Biochemist: The target is a DUF551 domain-containing protein from a Magnetococcales bacterium, possibly just one domain of it. The binder is a nanobody, numbered sequentially along its chain.

Target: MTQTEQSFKKKTLSELSKQFESWGFTDIRTPHLPEKHLPTRTVSGFHPDMTFKKHNVLFIVEVVSGGVLENDGNFDKWLVYSDRAKDVKGCFWILVPEGCKVEFVSKINDLYINASVHEL

Starting binder: QVKLEESGGGLVQAGGSLRLSCAASGSVSNADLVGWFRQAPGKEREFVADIMFGNDVPYYADSVKGRFTIYRDNYKNTVYLQMNSLKPEDTAVYYCNAQFLRRLSKYWGQGTQVTVSS

This is the structural model for those sequences.
Amino acid sequence: MTQTEQSFKKKTLSELSKQFESWGFTDIRTPHLPEKHLPTRTVSGFHPDMTFKKHNVLFIVEVVSGGVLENDGNFDKWLVYSDRAKDVKGCFWILVPEGCKVEFVSKINDLYINASVHEL
Amino acid sequence: QVKLEESGGGLVQAGGSLRLSCAASGSVSNADLVGWFRQAPGKEREFVADIMFGNDVPYYADSVKGRFTIYRDNYKNTVYLQMNSLKPEDTAVYYCNAQFLRRLSKYWGQGTQVTVSS
Repeated sequence: MTQTEQSFKKKTLSELSKQFESWGFTDIRTPHLPEKHLPTRTVSGFHPDMTFKKHNVLFIVEVVSGGVLENDGNFDKWLVYSDRAKDVKGCFWILVPEGCKVEFVSKINDLYINASVHEL
Repeated sequence: QVKLEESGGGLVQAGGSLRLSCAASGSVSNADLVGWFRQAPGKEREFVADIMFGNDVPYYADSVKGRFTIYRDNYKNTVYLQMNSLKPEDTAVYYCNAQFLRRLSKYWGQGTQVTVSS
């Protein structure tokens, strides 16, 4: 992961963490904010960017700064996260840049990844 | 810039029904989380129900479960609260809350009065 990607994730997840606390989400975990949150638990050796609970339902969250091509190496782990969310009756969210939703939805459908795609 | 407008409140006899609406205007996208809250005089605002876009699994406070149904109209950026079997204890001002991942924003409506007479 590049320094630019690390900086993007840290900034974005810091803002998300504050907002999600105000939304009443609990048990917020992220490896990118170690001063404030515990790291996410691994899913088959991967660390999701963030997890949280809403009404005791687990949400797995990934944030990205680029389009589908820039994220070609991430879809294998996203399938793993999709499967975990299904197993625990939780949700998997992929947060993408403005304008990228359609291409990510198309790609994850082709790969049978069950996730909600949200634009930032 | 986003404005939430609640409607559908009013006076109804116990056992009756009302449907509240929460319409969002000025938004580029649908809200990611929409909830209904209520506040009776002298009490704290309490959660009633919410629904998240994408997963679309509604969640309800125990006091309204089985009587109230929250659902959305994806085309109108509108969320509804169908309230059946109303009781005097449901009397309150009902507020809509909408939360957006885009720009991480949160909005409240002005409230709509629901009064249930015995």

Where does it sit?

Structural biologist: Against a largely hydrophobic patch, including the target's helical F20 and W23 and strand residues F59 and W93, bordered by Q19, K54, H55 and H118. All structures and outcomes here are computed predictions, untested by experiment.

Biochemist: We begin with D50L and L101H. Binder D50 makes a salt bridge to target K54 and a hydrogen bond to H55; L101 nestles against target F20, W23, W93 and H118. Do these mutations sacrifice binding strength?

Structural biologist: Yes, predicted strength falls, so the starting design remains the running best. No reliable pose emerges. Losing a charge pair and putting a polar ring among aromatics could each hurt.

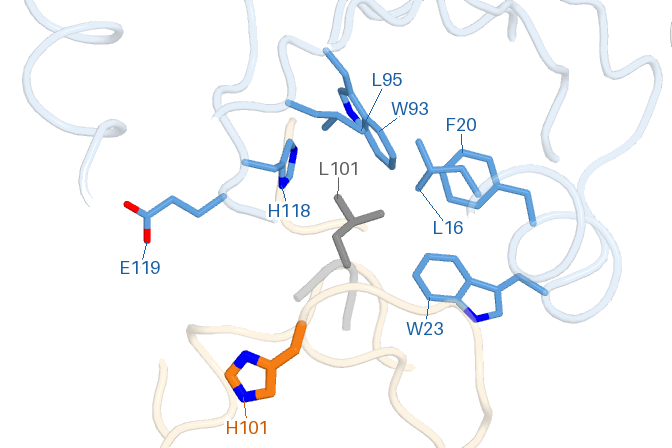
L101H, laid onto the earlier pose, near target F20, W23, W93 and H118; old side chains are gray, new ones orange and target residues blue. Only one of the repeated predictions is pictured each time, with dashes for its possible hydrogen bonds; a bond that most other predictions lack is treated as absent in the text.

Biochemist: D50N and L104I again replace the partner of target K54, plus a leucine lying against target E15, L16 and Q19. Does the modelled complex tighten or loosen?

Structural biologist: It loosens, and the binder's placement is uncertain. Asparagine resembles aspartate without the charge, so the salt bridge may matter, though the isoleucine could also be responsible.

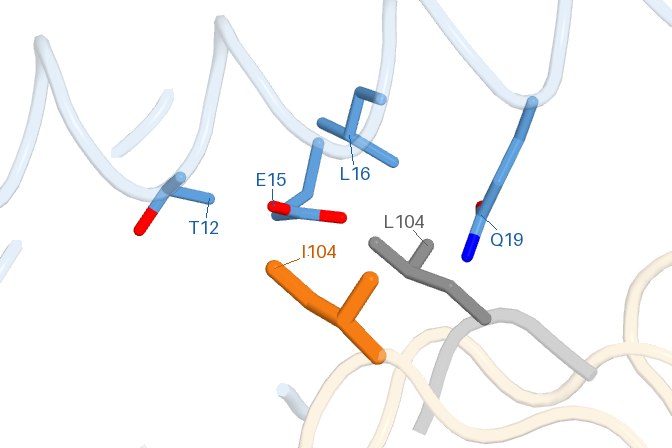
L104I beside target E15, L16 and Q19.

Biochemist: Now S29R, Q99N and R102G. Binder S29 has no steady contact, Q99 hydrogen-bonds to target W23, and R102 pairs with target E98 and touches L120. Could this cost some grip?

Structural biologist: No, the predicted grip tightens, giving a new running best. R29 grazes target E119 and N99 keeps the W23 bond. The backbones of binder residues 100, 102 and 103 now hydrogen-bond to target Q19, while L104 leaves target E15 and L16. Glycine's flexibility may let CDR3 settle differently, but its contribution isn't isolated.

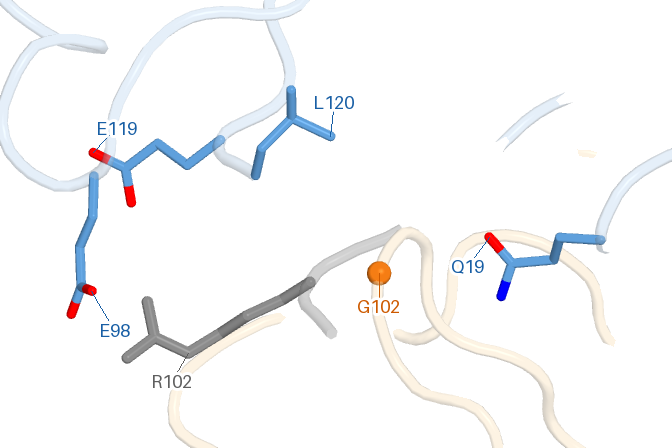
R102G with target Q19, E98, E119 and L120.

Biochemist: Take L33W, Y59K and G102N. Binder L33 rests on target W23 and F25, Y59 on target H55, and G102 bonds to target Q19. Is the binder stickier?

Structural biologist: No, it is predicted to be far less sticky, with no dependable pose. Tryptophan may crowd the patch, lysine brings positive charge near target K54, and asparagine restricts the loop.

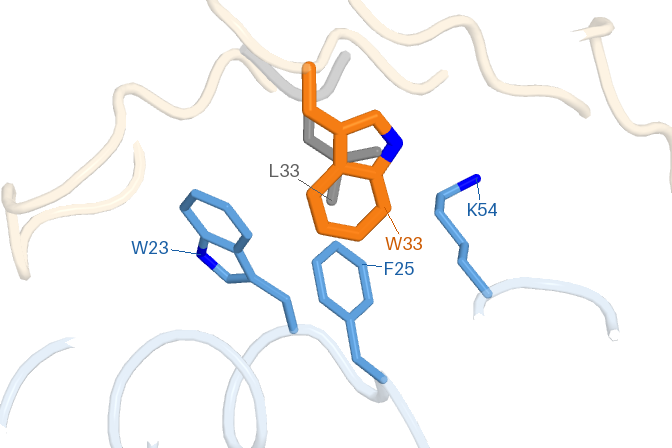
L33W near target W23, F25 and K54.

Biochemist: L101Y and R103L replace the leucine among the target's aromatics and an arginine whose backbone bonds to target Q19. Would the binder hold more firmly?

Structural biologist: No, far less firmly in the model, which cannot place it convincingly. Tyrosine may be too bulky for that hollow, though losing the arginine could contribute.

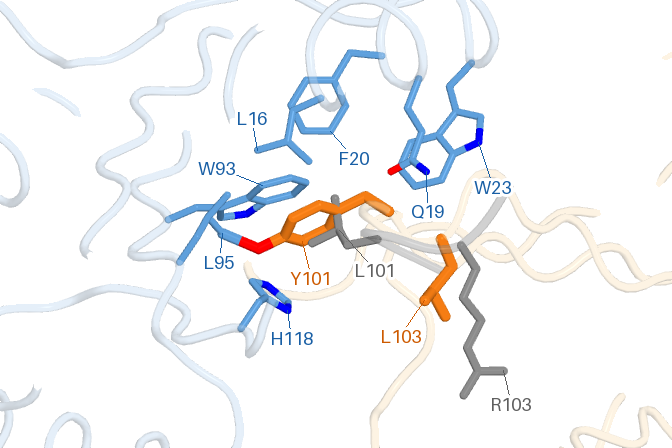
L101Y and R103L with target Q19, F20, W23 and W93.

Biochemist: Consider M52N, V57I and Y59F. Binder M52 touches target F25, K54, F59 and W93; V57 skims target K54 and V57; Y59 leans on target H55. Is association disrupted?

Structural biologist: Yes, predicted association suffers. The new isoleucine brushes target C91 and the phenylalanine meets target K54 and H55. N52 hydrogen-bonds to K54 but gives up the aromatic contacts, probably a poor trade.

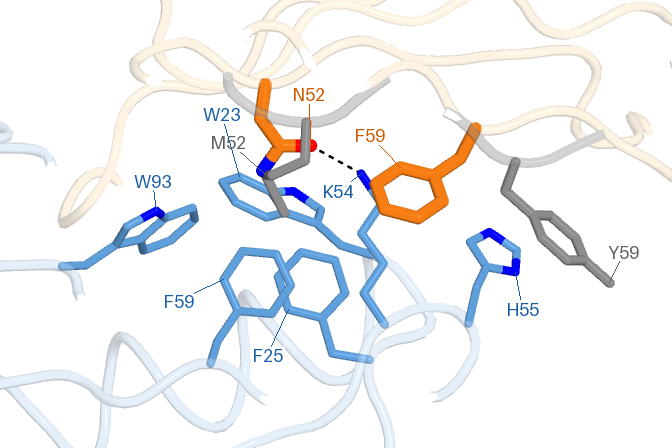
M52N and Y59F with target F25, K54, H55, F59 and W93.

Biochemist: M52L and L101I change both binder residues that lie against target W93. Is strength sacrificed?

Structural biologist: No, predicted strength improves, and this becomes the running best. L52 keeps the methionine's partners, while I101 touches target W23, W93, H118 and now L95 in place of F20. Both remain hydrophobic, and their shapes presumably fit better.

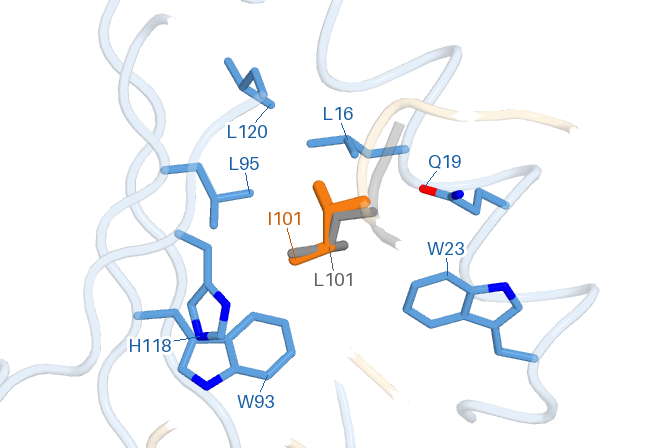
L101I among target W23, W93, L95 and H118.

Biochemist: Next, G54A and N55E. Binder G54 grazes target S116, and N55 sits against target C91. Does the modelled complex tighten or loosen?

Structural biologist: It tightens, and both mutations carry forward. Binder E55 hydrogen-bonds to target W93, S116 and H118, while A54 only brushes H118 and L52 leaves target F25. Glutamate's longer reach is the likely explanation, though alanine may help.

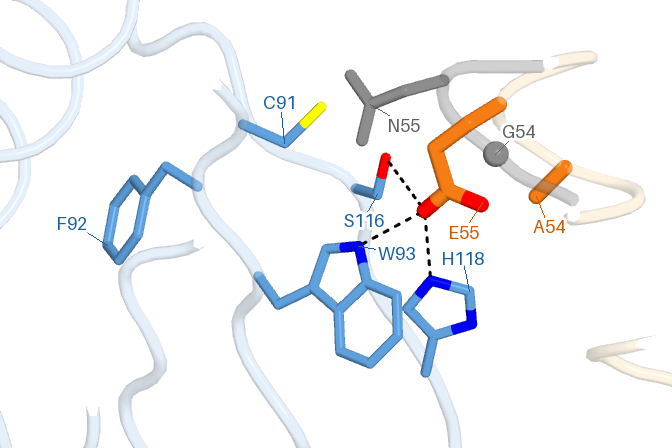
N55E and G54A with target C91, W93, S116 and H118.

Biochemist: E55Y, G102V and K106F replace that glutamate, the glycine bonded to target Q19, and a lysine just reaching target S22 and W23. Could they cost grip?

Structural biologist: Yes, the predicted grip loosens greatly, leaving no trustworthy pose. Tyrosine is unlikely to reproduce the carboxylate's bonds, and valine may strain the loop.

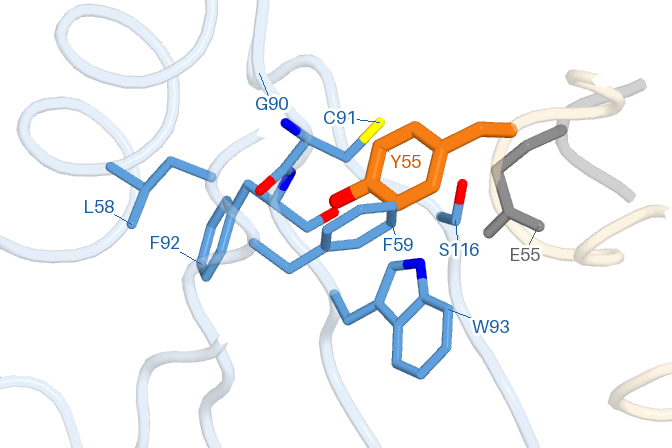
E55Y, laid onto the earlier pose, near target C91, W93 and S116.

Biochemist: With D32N and F100Y, binder D32 starts out hydrogen-bonded to target H118, and F100's backbone to target Q19. Is the binder stickier?

Structural biologist: Yes, stickier in the prediction, making this the running best. Both bonds survive, and N32 also rests against target W23. A neutral amide may suit that aromatic neighbor; the contacts show no benefit from tyrosine's hydroxyl.

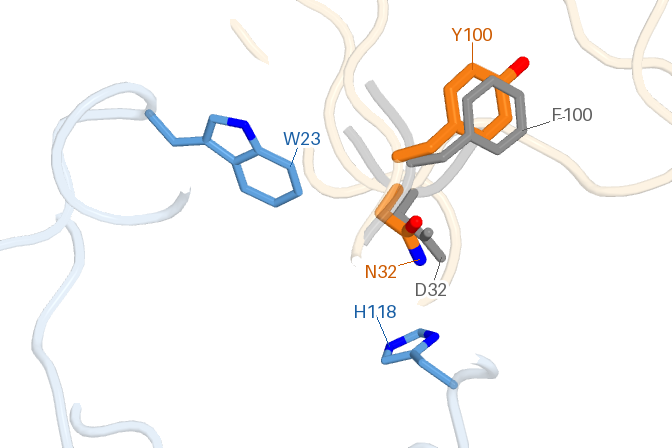
F100Y and D32N with target W23 and H118.

Biochemist: How about L52S and Y59L? Binder L52 contacts target K54, F59 and W93, and Y59 contacts target H55. Would it hold more firmly?

Structural biologist: No, the computed hold is much weaker. Binder L59 reaches target K54 and H55, but S52 has no lasting contact, and E55 loses its bond to target H118. Serine probably leaves the hydrophobic surface uncovered.

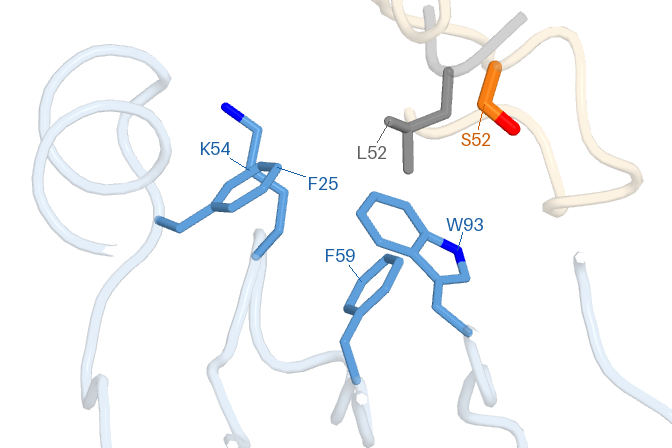
L52S with target F25, K54, F59 and W93.

Biochemist: L33F and G102A enlarge the binder residues touching target W23 and Q19, respectively. Is association disrupted?

Structural biologist: Yes, severely, according to the model. F33 meets target F25, K54 and W93, while binder L52 loses the latter two, suggesting that the ring displaces it. A102 bonds to target E119's backbone instead of Q19, and R29 loses its own bond to that backbone.

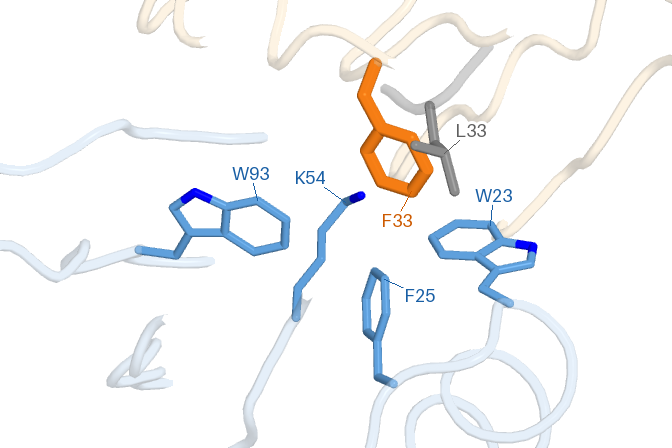
L33F with target W23, F25, K54 and W93.

Biochemist: Now N32D, Y59P and Y100S. Binder N32 touches target W23 and bonds to H118, Y59 meets target H55, and Y100's backbone bonds to target Q19. Is strength sacrificed?

Structural biologist: Yes, predicted strength drops sharply. P59 and S100 keep their contacts, but D32 merely skims H118, and binder E55 trades its bonds to target W93 and S116 for a salt bridge with K54. Proline may distort the strand supporting CDR2.

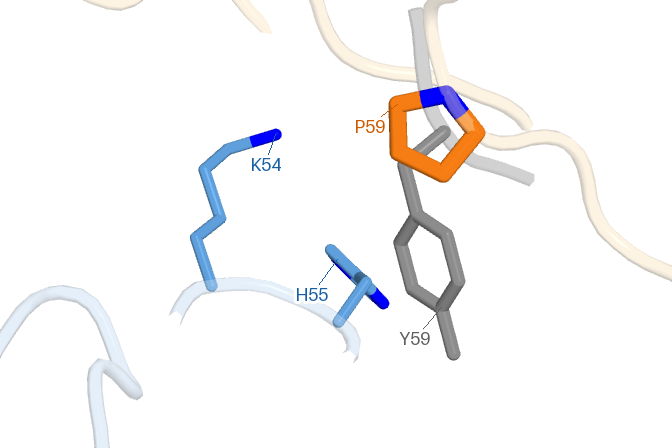
Y59P beside target K54 and H55.

Biochemist: L52V and I101Y alter the leucine against target K54, F59 and W93, and the isoleucine amid target F20, W23, W93, L95 and H118. Does the modelled complex tighten or loosen?

Structural biologist: It loosens greatly, with no clear pose. Valine may be too short, and tyrosine again looks too large.

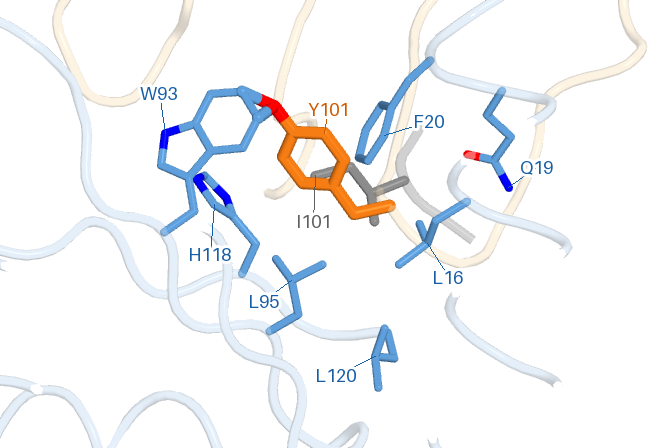
I101Y near target F20, W93, L95 and H118.

Biochemist: L52I and G102K change that same leucine and the glycine bonded to target Q19. Could they cost grip?

Structural biologist: Yes, the predicted grip loosens. I52 gains target F25 but loses W93. K102 forms salt bridges with target E98 and E119, yet the Q19 bonds from binder residues 100 and 102 vanish, as does E55's bond to target H118. The new charge pairs apparently don't compensate.

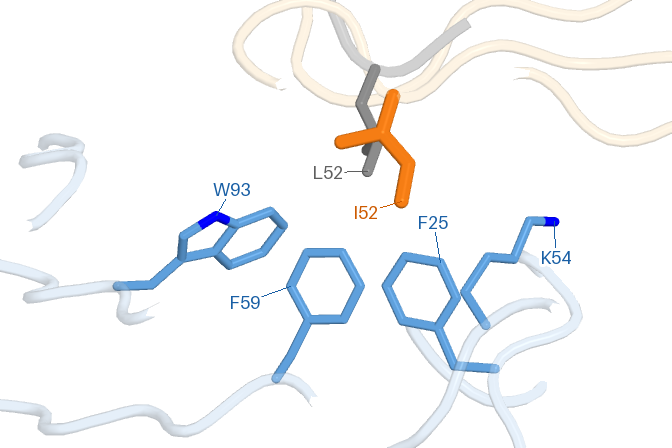
L52I with target F25, K54, F59 and W93.

Biochemist: Take L33F, D50L and Y100L, whose original residues engage target W23, K54 and Q19, respectively. Is the binder stickier?

Structural biologist: No, far less sticky by prediction, and its position is unresolved. Crowding at binder position 33 and the missing salt bridge are both plausible causes.

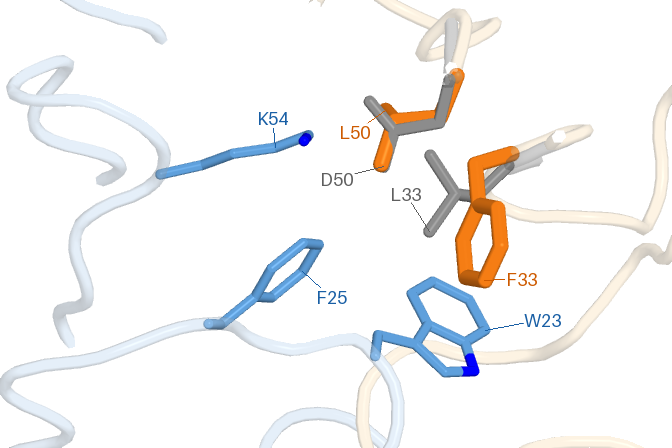
L33F and D50L, laid onto the earlier pose, near target W23, F25 and K54.

Biochemist: I101V and K106I replace the isoleucine in the aromatic hollow and the lysine skirting target S22 and W23. Would the binder hold more firmly?

Structural biologist: No, the predicted hold is much weaker. I106 meets target Q19. V101 touches target L16, F20 and W93 but loses W23, L95 and H118, so it probably underfills the space.

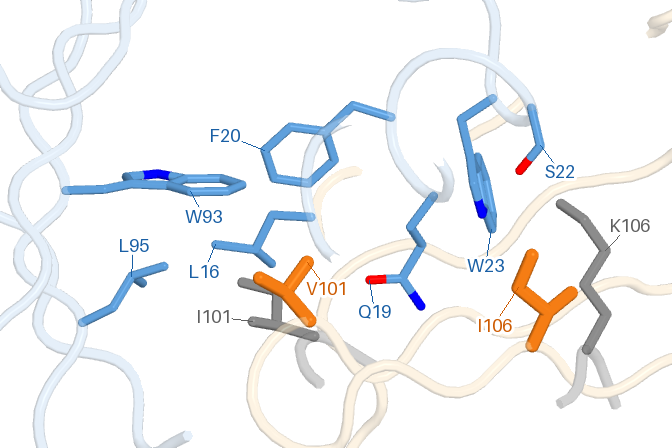
I101V and K106I with target L16, Q19, F20, W23 and W93.

Biochemist: For F53V and V57I, neither original binder residue has a steady contact in the running best. Is association disrupted?

Structural biologist: No, predicted association improves, and both are kept. V53 still makes no lasting contact, and I57 just brushes target F59 and C91. Those contacts do little to explain the gain.

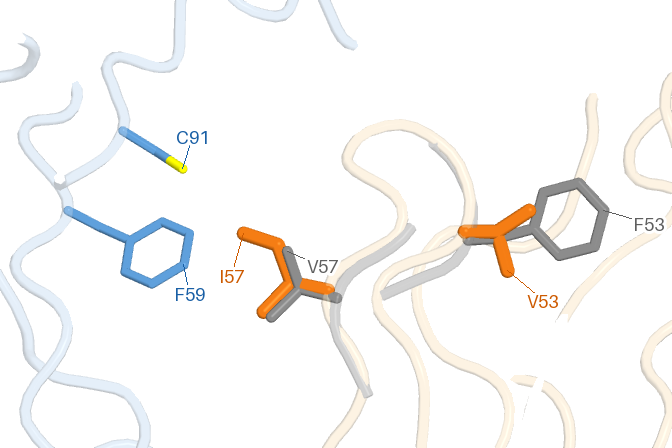
V57I and F53V with target F59 and C91.

Biochemist: I57V and Y100R remove that light touch and replace the tyrosine whose backbone bonds to target Q19. Is strength sacrificed?

Structural biologist: Yes, predicted strength declines. R100 keeps the bond and R103 pairs with target E98, but binder V57 loses contact and R29 releases target E119. Either mutation could be responsible.

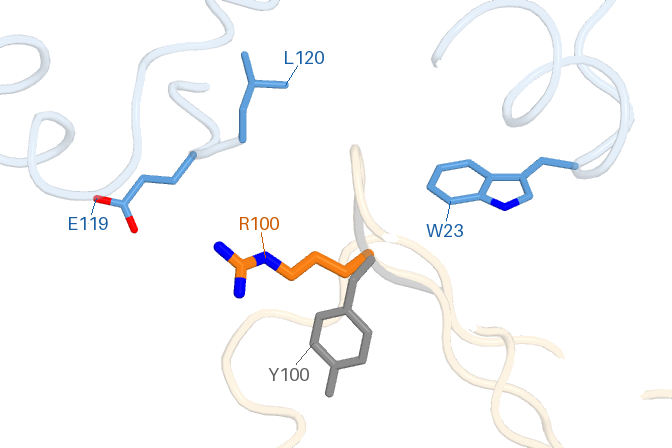
Y100R with target W23, E119 and L120.

Biochemist: Which design is best overall?

Structural biologist: The one from the F53V and V57I round, which also carries S29R, D32N, M52L, G54A, N55E, Q99N, F100Y, L101I and R102G. It is predicted to bind far better than the start, with a confidently modelled interface.

Final binder: QVKLEESGGGLVQAGGSLRLSCAASGSVRNANLVGWFRQAPGKEREFVADILVAEDIPYYADSVKGRFTIYRDNYKNTVYLQMNSLKPEDTAVYYCNANYIGRLSKYWGQGTQVTVSS

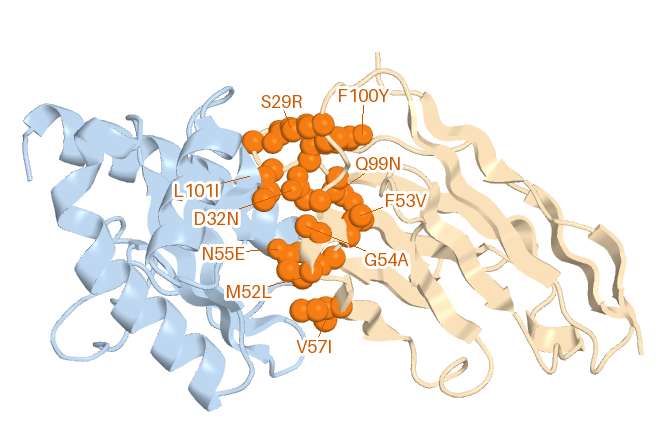
The final complex, with the target pale blue, the binder pale orange and side chains that differ from the start as orange spheres.

Biochemist: What does this target want from a binder?

Structural biologist: The predictions favor medium-sized aliphatic side chains on its aromatic patch: binder L52 against target F59 and W93, I101 against target W23, W93, L95 and H118, and L33 against target W23.

Around these, they favor well-placed polar groups. Binder D50 pairs with target K54, and E55 bonds to target W93, S116 and H118. N32 bonds to target H118, N99 to target W23, and R29 to target E119's backbone. Glycine at 102 seems to help the CDR3 backbone engage target Q19, while Y59 covers target H55.

They disfavor rings at binder positions 33 and 101, valine at 101, polar or beta-branched residues at 52, losing the acid at 50 or 55, and replacing G102, even to gain salt bridges. Because the mutations come in groups, each single-position preference remains an inference.